# Edits to a minibinder against a RusA family endodeoxyribonuclease

The target was a RusA family crossover junction endodeoxyribonuclease from Pleionea sp. CnH1-48.

Target sequence: MTTEWVTVYIKPFSTNQIHLGRKVLSPNYRHFRKEFSKLLPDIEVPKGPLVLSVVVGVSNRNSDLDNTFKPFLDALAERYGFNDRQIFRIIATKKIVKKGKESFNFNLSEYQGET

Starting binder sequence: MSSKKEKGRAIVIFREGDRVIMYMIFEEFDPKDLDKTAEKIVKKAKKLLKEEGVKATLLRVKLYDANGNPAEYEKAEKVEDKLVKKIKKKLKKQ

Predicted starting complex, target first:
């Protein structure tokens, strides 16, 4: 089972900016989580092991996709009620877009491989 | 309580051009033998890439215990860095 592709226009958040200190969530991160949750539609997520396919639209060629995964995954897991341990594979592609057009274009599917 | 076997997990991250492919693999491992554990896990991930027809370069290996915490041992981060370097050499056989 594979969900439809979902496009959300929001600037990707960097893992480096989640906290102001060791335990304090930054105001910008809390804002990102709120905005992202509002933009996410209701979808039926497969139960069991998952594959996340995502195209991340960034306006800076130097942006590193590794830095965007945790904020994005945490937001999806919270919104759709799955555990991040269910994600067995992530296929992520970087796409350069104009400033103001940053985005996530993603779907979730059943993982078919060994668990 | 942990009984007999402890399943940790590994996150193995590959890069193919602008793509990042990440596998989460659950395996038994011995903290005293992390090199062997990591090599076994990377071989498993590389096999999956080959079956998918994907040619990708190893980017990162992260090891976690059964509770999802980083594997508890002295200098775990340095061991992970050494493993990535060793595994990259083996994978560069192209």

All structures and outcomes described here are model predictions, and none was tested experimentally.

## The paired strands and their surroundings

The first trial was M24E. Binder M24, on strand 2, lay against target F88, and the two formed a backbone hydrogen bond. If this edit were made, binding would probably be compromised. The variant could not be placed reliably on the target, perhaps because a carboxylate is costly to bury beside a phenyl ring.

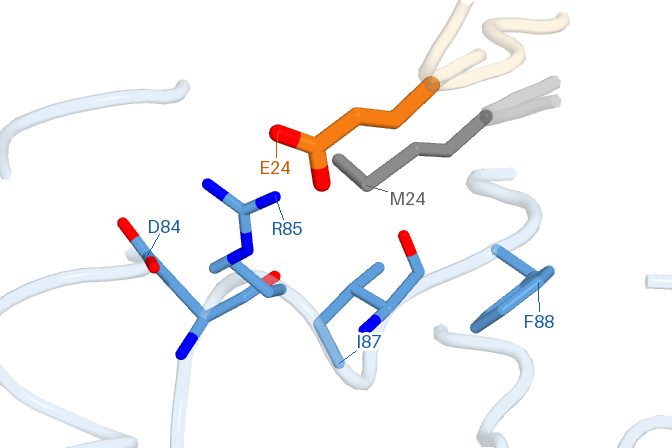
M24E near target D84, R85, I87 and F88, with the old side chain gray, the new one orange and target residues blue. Each close-up shows one of several predicted models, with close polar atoms joined by dashes; the text counts only contacts that most of the models share.

R60Y replaced an arginine on binder strand 3 that formed a salt bridge with target D66. With it installed, the design was predicted to be an inferior binder. No dependable binding mode emerged, and the likely cost was the charge pair, which tyrosine cannot supply.

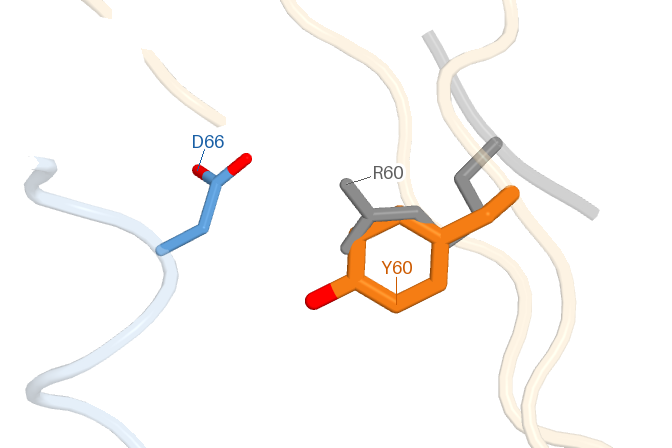
R60Y beside target D66.

R15N+I21N changed binder R15, on strand 1 with no lasting target contact, and I21, on strand 2 and just grazing target R89 and I90. The pair was likely neutral for binding, so the starting design was retained. The binder shifted: N21 hydrogen-bonded to target T93, binder R9 reached the backbone of target D84 and I87, and binder R19 paired with target D64. These new polar contacts brought no net predicted gain.

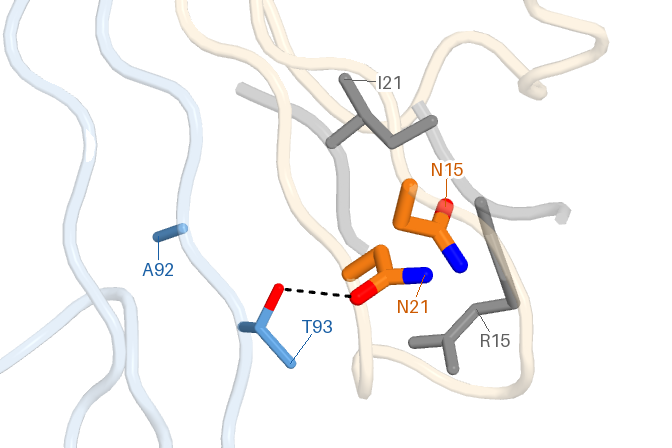
R15N+I21N with target A92 and T93, the old binder laid onto the new pose.

R9F+R15M altered binder strand 1, where R9 sat close to the like-charged target R85 and R15 made no stable contact. Predicted binding under these edits was severely impaired, and the complex was left uncertain. Removing an apparent repulsion was not enough, though the damage could not be assigned to either edit.

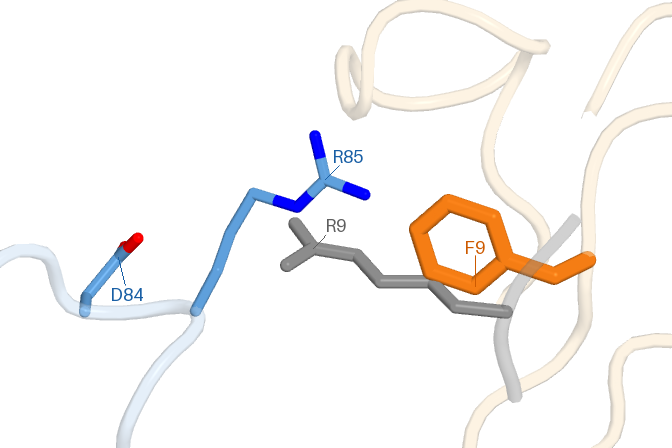
R9F near target D84 and R85, the variant laid onto the earlier design's pose.

R9K+E52R combined another change at binder R9 with one at E52, on helix 1, which rested against target R89 and formed a salt bridge with it. For this variant, binding probably deteriorated. No convincing complex was obtained. Putting arginine opposite arginine was a plausible cause, although R9K may have contributed.

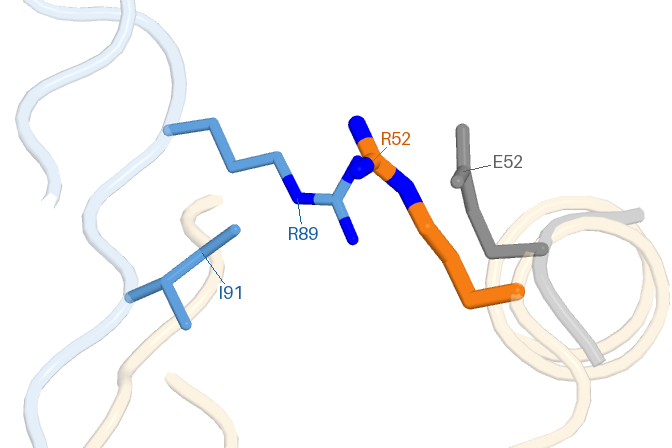
E52R near target R89 and I91, the variant laid onto the earlier design's pose.

R9N+D18P changed the binder arginine near target R85 and a loop aspartate that brushed target A92, T93 and K94. If both edits were made, binding would probably suffer. The binder's placement was unresolved, and proline may have distorted the approach to strand 2. Every variant that replaced R9 had fared worse, but each had carried a second edit.

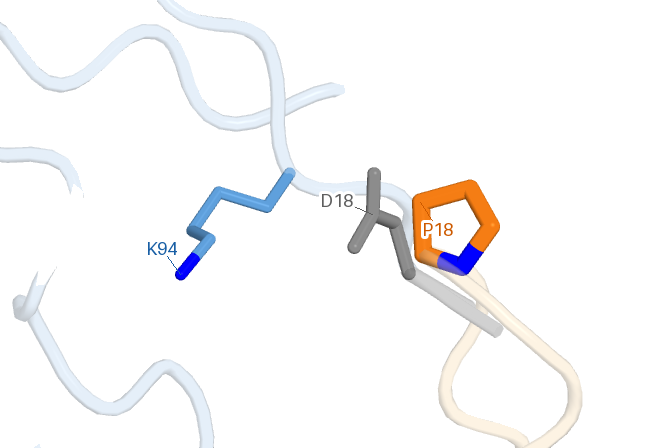
D18P beside target K94.

## Around target D64 and R89

M1V+V20L+L59K changed binder V20, whose backbone paired with target A92, along with M1 in the terminal loop and L59 on strand 3, neither in steady contact with the target. With these installed, the design was expected to be a superior binder, and it became the best design so far. V1 remained uninvolved, L20 kept the backbone bond, and K59 formed salt bridges with target D64 and D66. A positive charge beside that acidic pair was the most evident explanation, though this trial did not separate the edits.

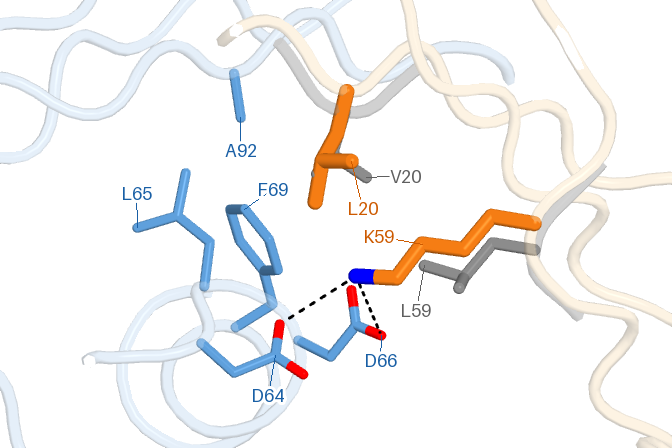
V20L+L59K with target D64, L65, D66, F69 and A92.

Y23F removed the hydroxyl from a ring on binder strand 2 that lay against target R89. Relative to the best design so far, it was likely beneficial for binding, and it was carried forward. F23 made the same contact, so the contacts alone did not explain the gain. Possibly the hydroxyl had been partly buried without a good partner.

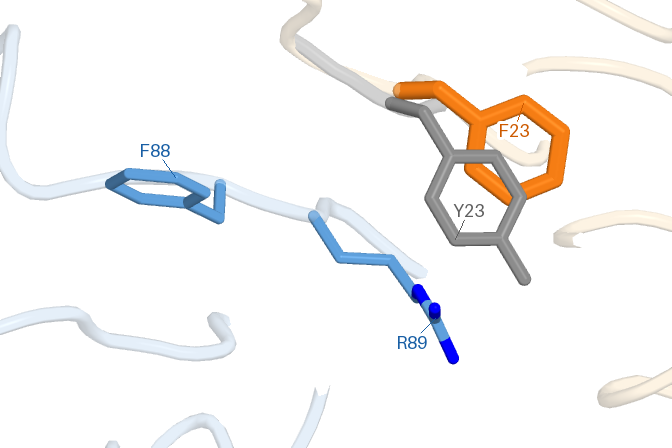
Y23F beside target F88 and R89.

R19K+K59L+E74D changed binder R19, which leaned on target I91 from strand 2, K59, which paired with target D64, and E74, a loop residue without a regular target partner. Binding under these edits was predicted to be greatly impaired. The model found no trustworthy arrangement. Losing the lysine's charge was a reasonable suspect, but the edits were confounded.

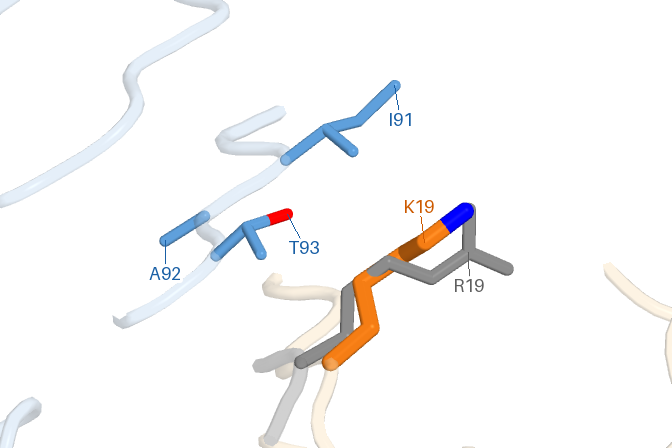
R19K near target I91, A92 and T93.

F23E put a carboxylate in place of the binder ring lying against target R89. For this variant, binding probably deteriorated sharply, and no reliable complex formed in the model. Although glutamate can pair with arginine, this position seemed to need a broad nonpolar face for the arginine to rest on.

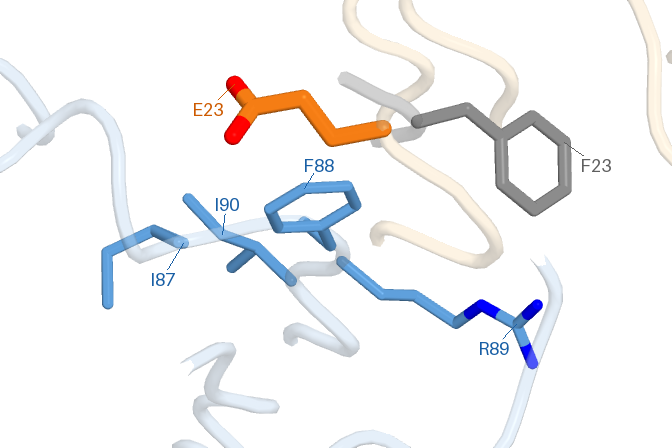
F23E with target I87, F88, R89 and I90, the variant laid onto the earlier design's pose.

K59L was then tried alone, replacing the binder lysine paired with target D64. If this edit were made, binding would probably be badly compromised. L59 held no steady contact and the binder moved. Binder I13, K62 and G68 picked up target D66, N67 and K70, respectively, while binder R19 and F23 left target I91 and R89. The lysine therefore appeared to anchor the binding mode, and its removal could by itself account for the result of R19K+K59L+E74D.

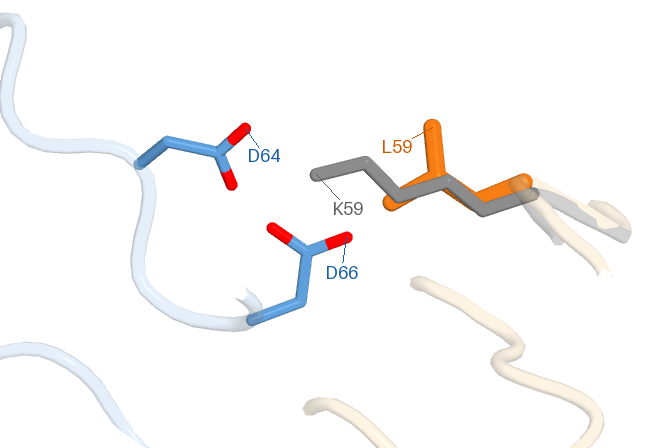
K59L near target D64 and D66.

## Target R85 to R89

M24F+F26D changed binder strand 2, where M24 touched target I87, F88 and I90 and F26 lay against target R85 and F88. With both installed, the design was predicted to be a superior binder, and it became the best design so far. F24 kept the backbone bond to F88 and extended its contacts to target R89, while D26 formed a salt bridge with R85 and still touched F88. Binder R9 gained hydrogen bonds to the backbone of target R85 and I87, although it lost a salt bridge to target D84, and binder R19 left target I91. Fuller nonpolar packing and a complementary charge may both have helped.

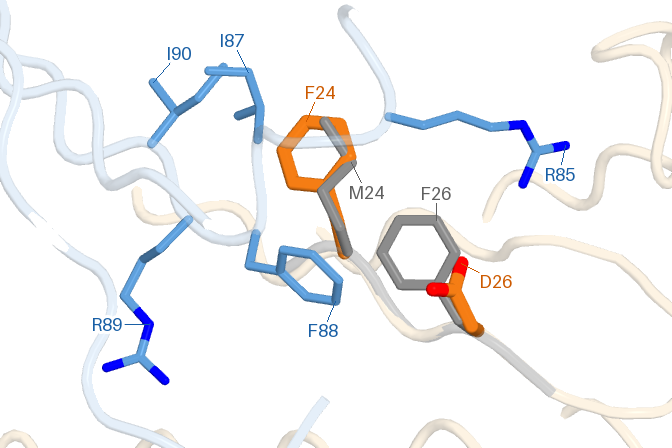
M24F+F26D with target R85, I87, F88, R89 and I90.

L48E changed a leucine on binder helix 1 that only skimmed target R89. The edit was likely detrimental to binding. E48 did form a salt bridge with R89 and a hydrogen bond to target Y111, but binder E52 no longer nestled against R89, and binder D26 came away from target F88. The new interactions apparently failed to repay the disturbance, and the leucine may also have supported the binder's fold.

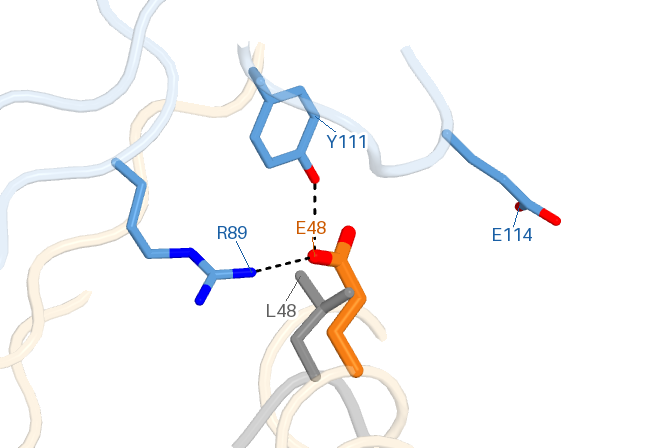
L48E near target R89, Y111 and E114.

## The surface around target F69 and I90

M22I+E51K changed binder M22, which lay against target F69 and I90 and paired with the I90 backbone, and E51, a helix 1 residue with no persistent target contact. Predicted binding under these edits was impaired. I22 kept the methionine's partners and K51 gained a salt bridge to target E114, but binder D18, D26 and E52 lost close contact with target K94, F88 and R89, respectively. Here too, an added charge pair came with looser packing elsewhere.

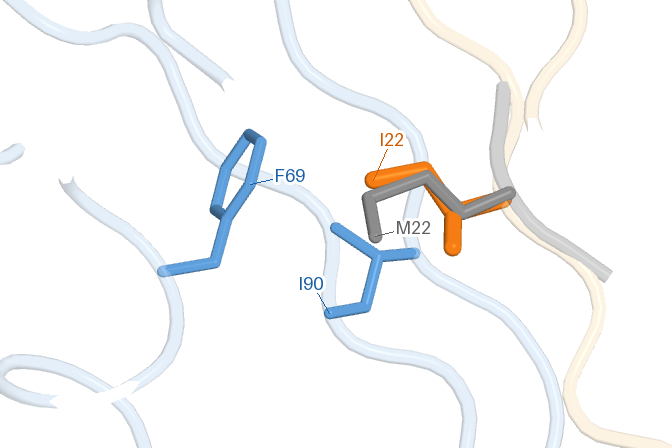
M22I against target F69 and I90.

M22I+I25Y paired the same edit opposite target F69 and I90 with one at I25, a strand 2 residue that did not steadily engage the target. For this variant, binding probably deteriorated a great deal. I22 held its contacts and Y25 made none, yet binder D18 lost its backbone pairing with target K94 and binder L20 left target L65. The bulky tyrosine may have strained the binder so that the end of the strand pairing frayed.

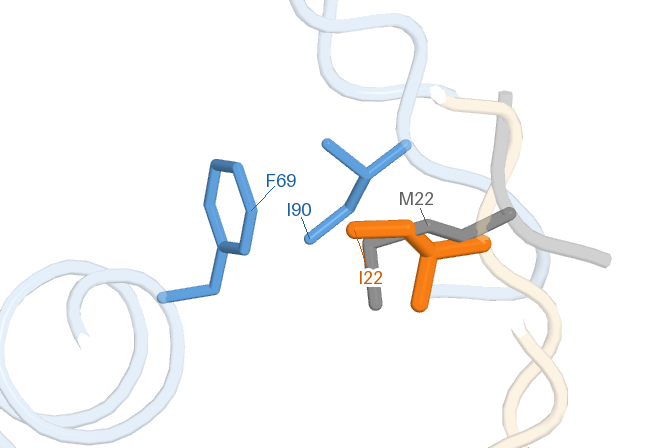
M22I with target F69 and I90, in the variant also carrying I25Y.

M22I was next tried by itself, at the binder methionine facing target F69 and I90. If it were made alone, binding would probably be compromised. The local partners were unchanged, but binder E52 loosened against target R89, and the backbones of binder D65 and A66 lost hydrogen bonds to target R85. Flexible methionine may have fitted this surface in a way that beta-branched isoleucine could not. This edit could explain the result with E51K, while the larger drop with I25Y suggested a further cost from tyrosine.

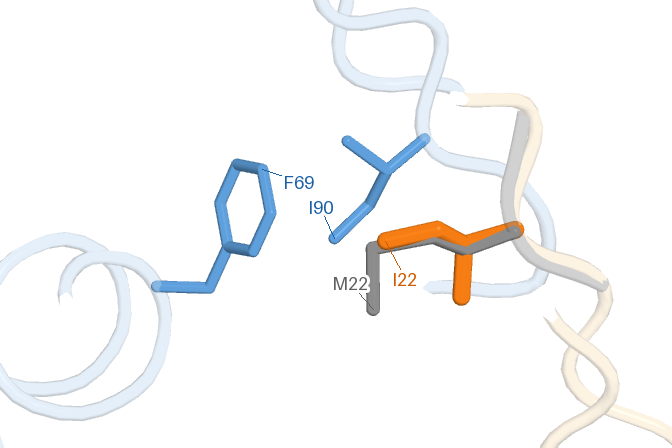
M22I alone, beside target F69 and I90.

I41E+L48I changed binder helix 1, where I41 had no stable target contact and L48 lightly touched target R89. With both installed, the design was expected to be an inferior binder. Neither new residue gained a partner, while binder D18, L20 and D26 drew away from target K94, F69 and F88, respectively. The effect was presumably indirect, perhaps through the helix's packing against the binder's own sheet.

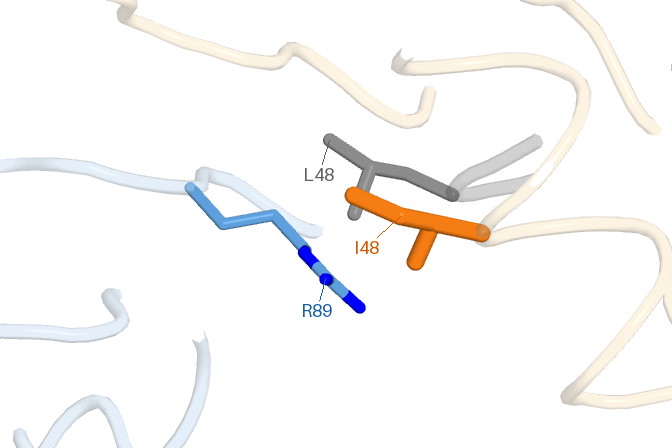
L48I near target R89.

M22F+F24I changed the binder methionine against target F69 and I90 and the ring spanning target I87 to I90. The combination was likely very detrimental to binding. F22 additionally reached target D66, while I24 lost target R89. Binder R9 traded its bonds to the backbone of target R85 and I87 for a salt bridge with target D84, and binder D18 lost its backbone pairing with target K94. Both positions stayed hydrophobic, so shape probably mattered, though neither edit was isolated.

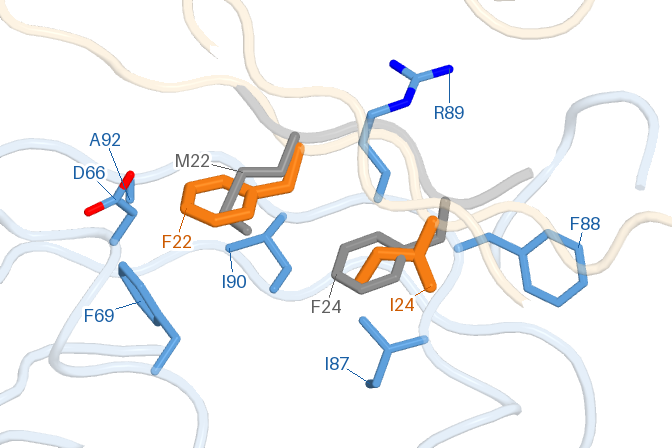
M22F+F24I with target D66, F69, I87, F88, R89, I90 and A92.

M22I+F29Y changed the binder methionine opposite target F69 and I90, plus F29, a strand 2 residue without a consistent target contact. Binding under these edits was predicted to be impaired. I22 kept the same partners, Y29 found none, and binder D65 and A66 again lost their backbone bonds to target R85. This resembled M22I alone, with no sign of rescue by tyrosine.

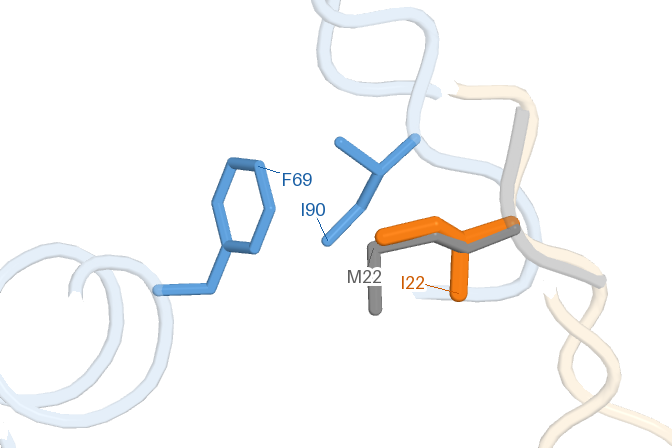
M22I with target F69 and I90, in the variant also carrying F29Y.

## What the target wants from a binder

The best design overall carried M1V+V20L+Y23F+M24F+F26D+L59K. It was predicted to bind far better than the starting design, with a confidently modelled interface.

Final binder sequence: VSSKKEKGRAIVIFREGDRLIMFFIDEEFDPKDLDKTAEKIVKKAKKLLKEEGVKATLKRVKLYDANGNPAEYEKAEKVEDKLVKKIKKKLKKQ

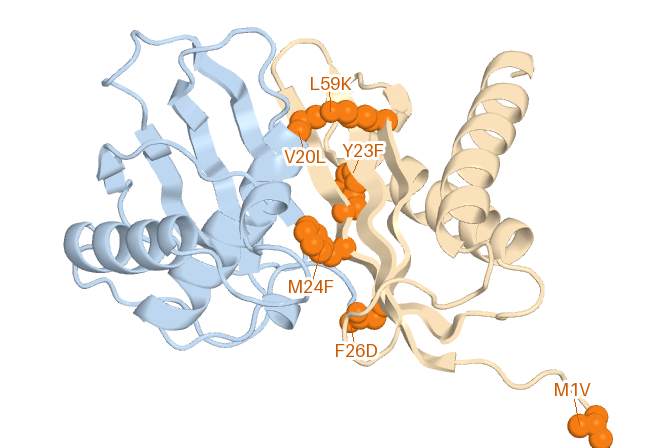
The final complex, with the target pale blue, the binder pale orange and side chains that differ from the start as orange spheres.

The predictions favored a binder that paired along the target's strand, with the backbones of binder D18, L20, M22 and F24 bonded to target K94, A92, I90 and F88, respectively. Nonpolar side chains covered this seam: leucine at binder position 20 against target L65 and F69, methionine at 22 against F69 and I90, phenylalanine at 23 against R89, and phenylalanine at 24 across I87 to I90.

Complementary charges were favored around it. Binder K59 and R60 met the target's acidic D64 and D66, with single edits supporting both. Binder D18, D26 and E52 paired with target K94, R85 and R89, respectively, and binder R9 bonded to the target backbone at R85 and I87, though their individual contributions were not isolated.

The predictions argued against glutamate at binder positions 23, 24 and 48, isoleucine at 22, and loss of the positive charge at 59 or 60. They also gave reason for caution with hydrophobic residues outside the interface, and with new salt bridges that came at the expense of existing packing.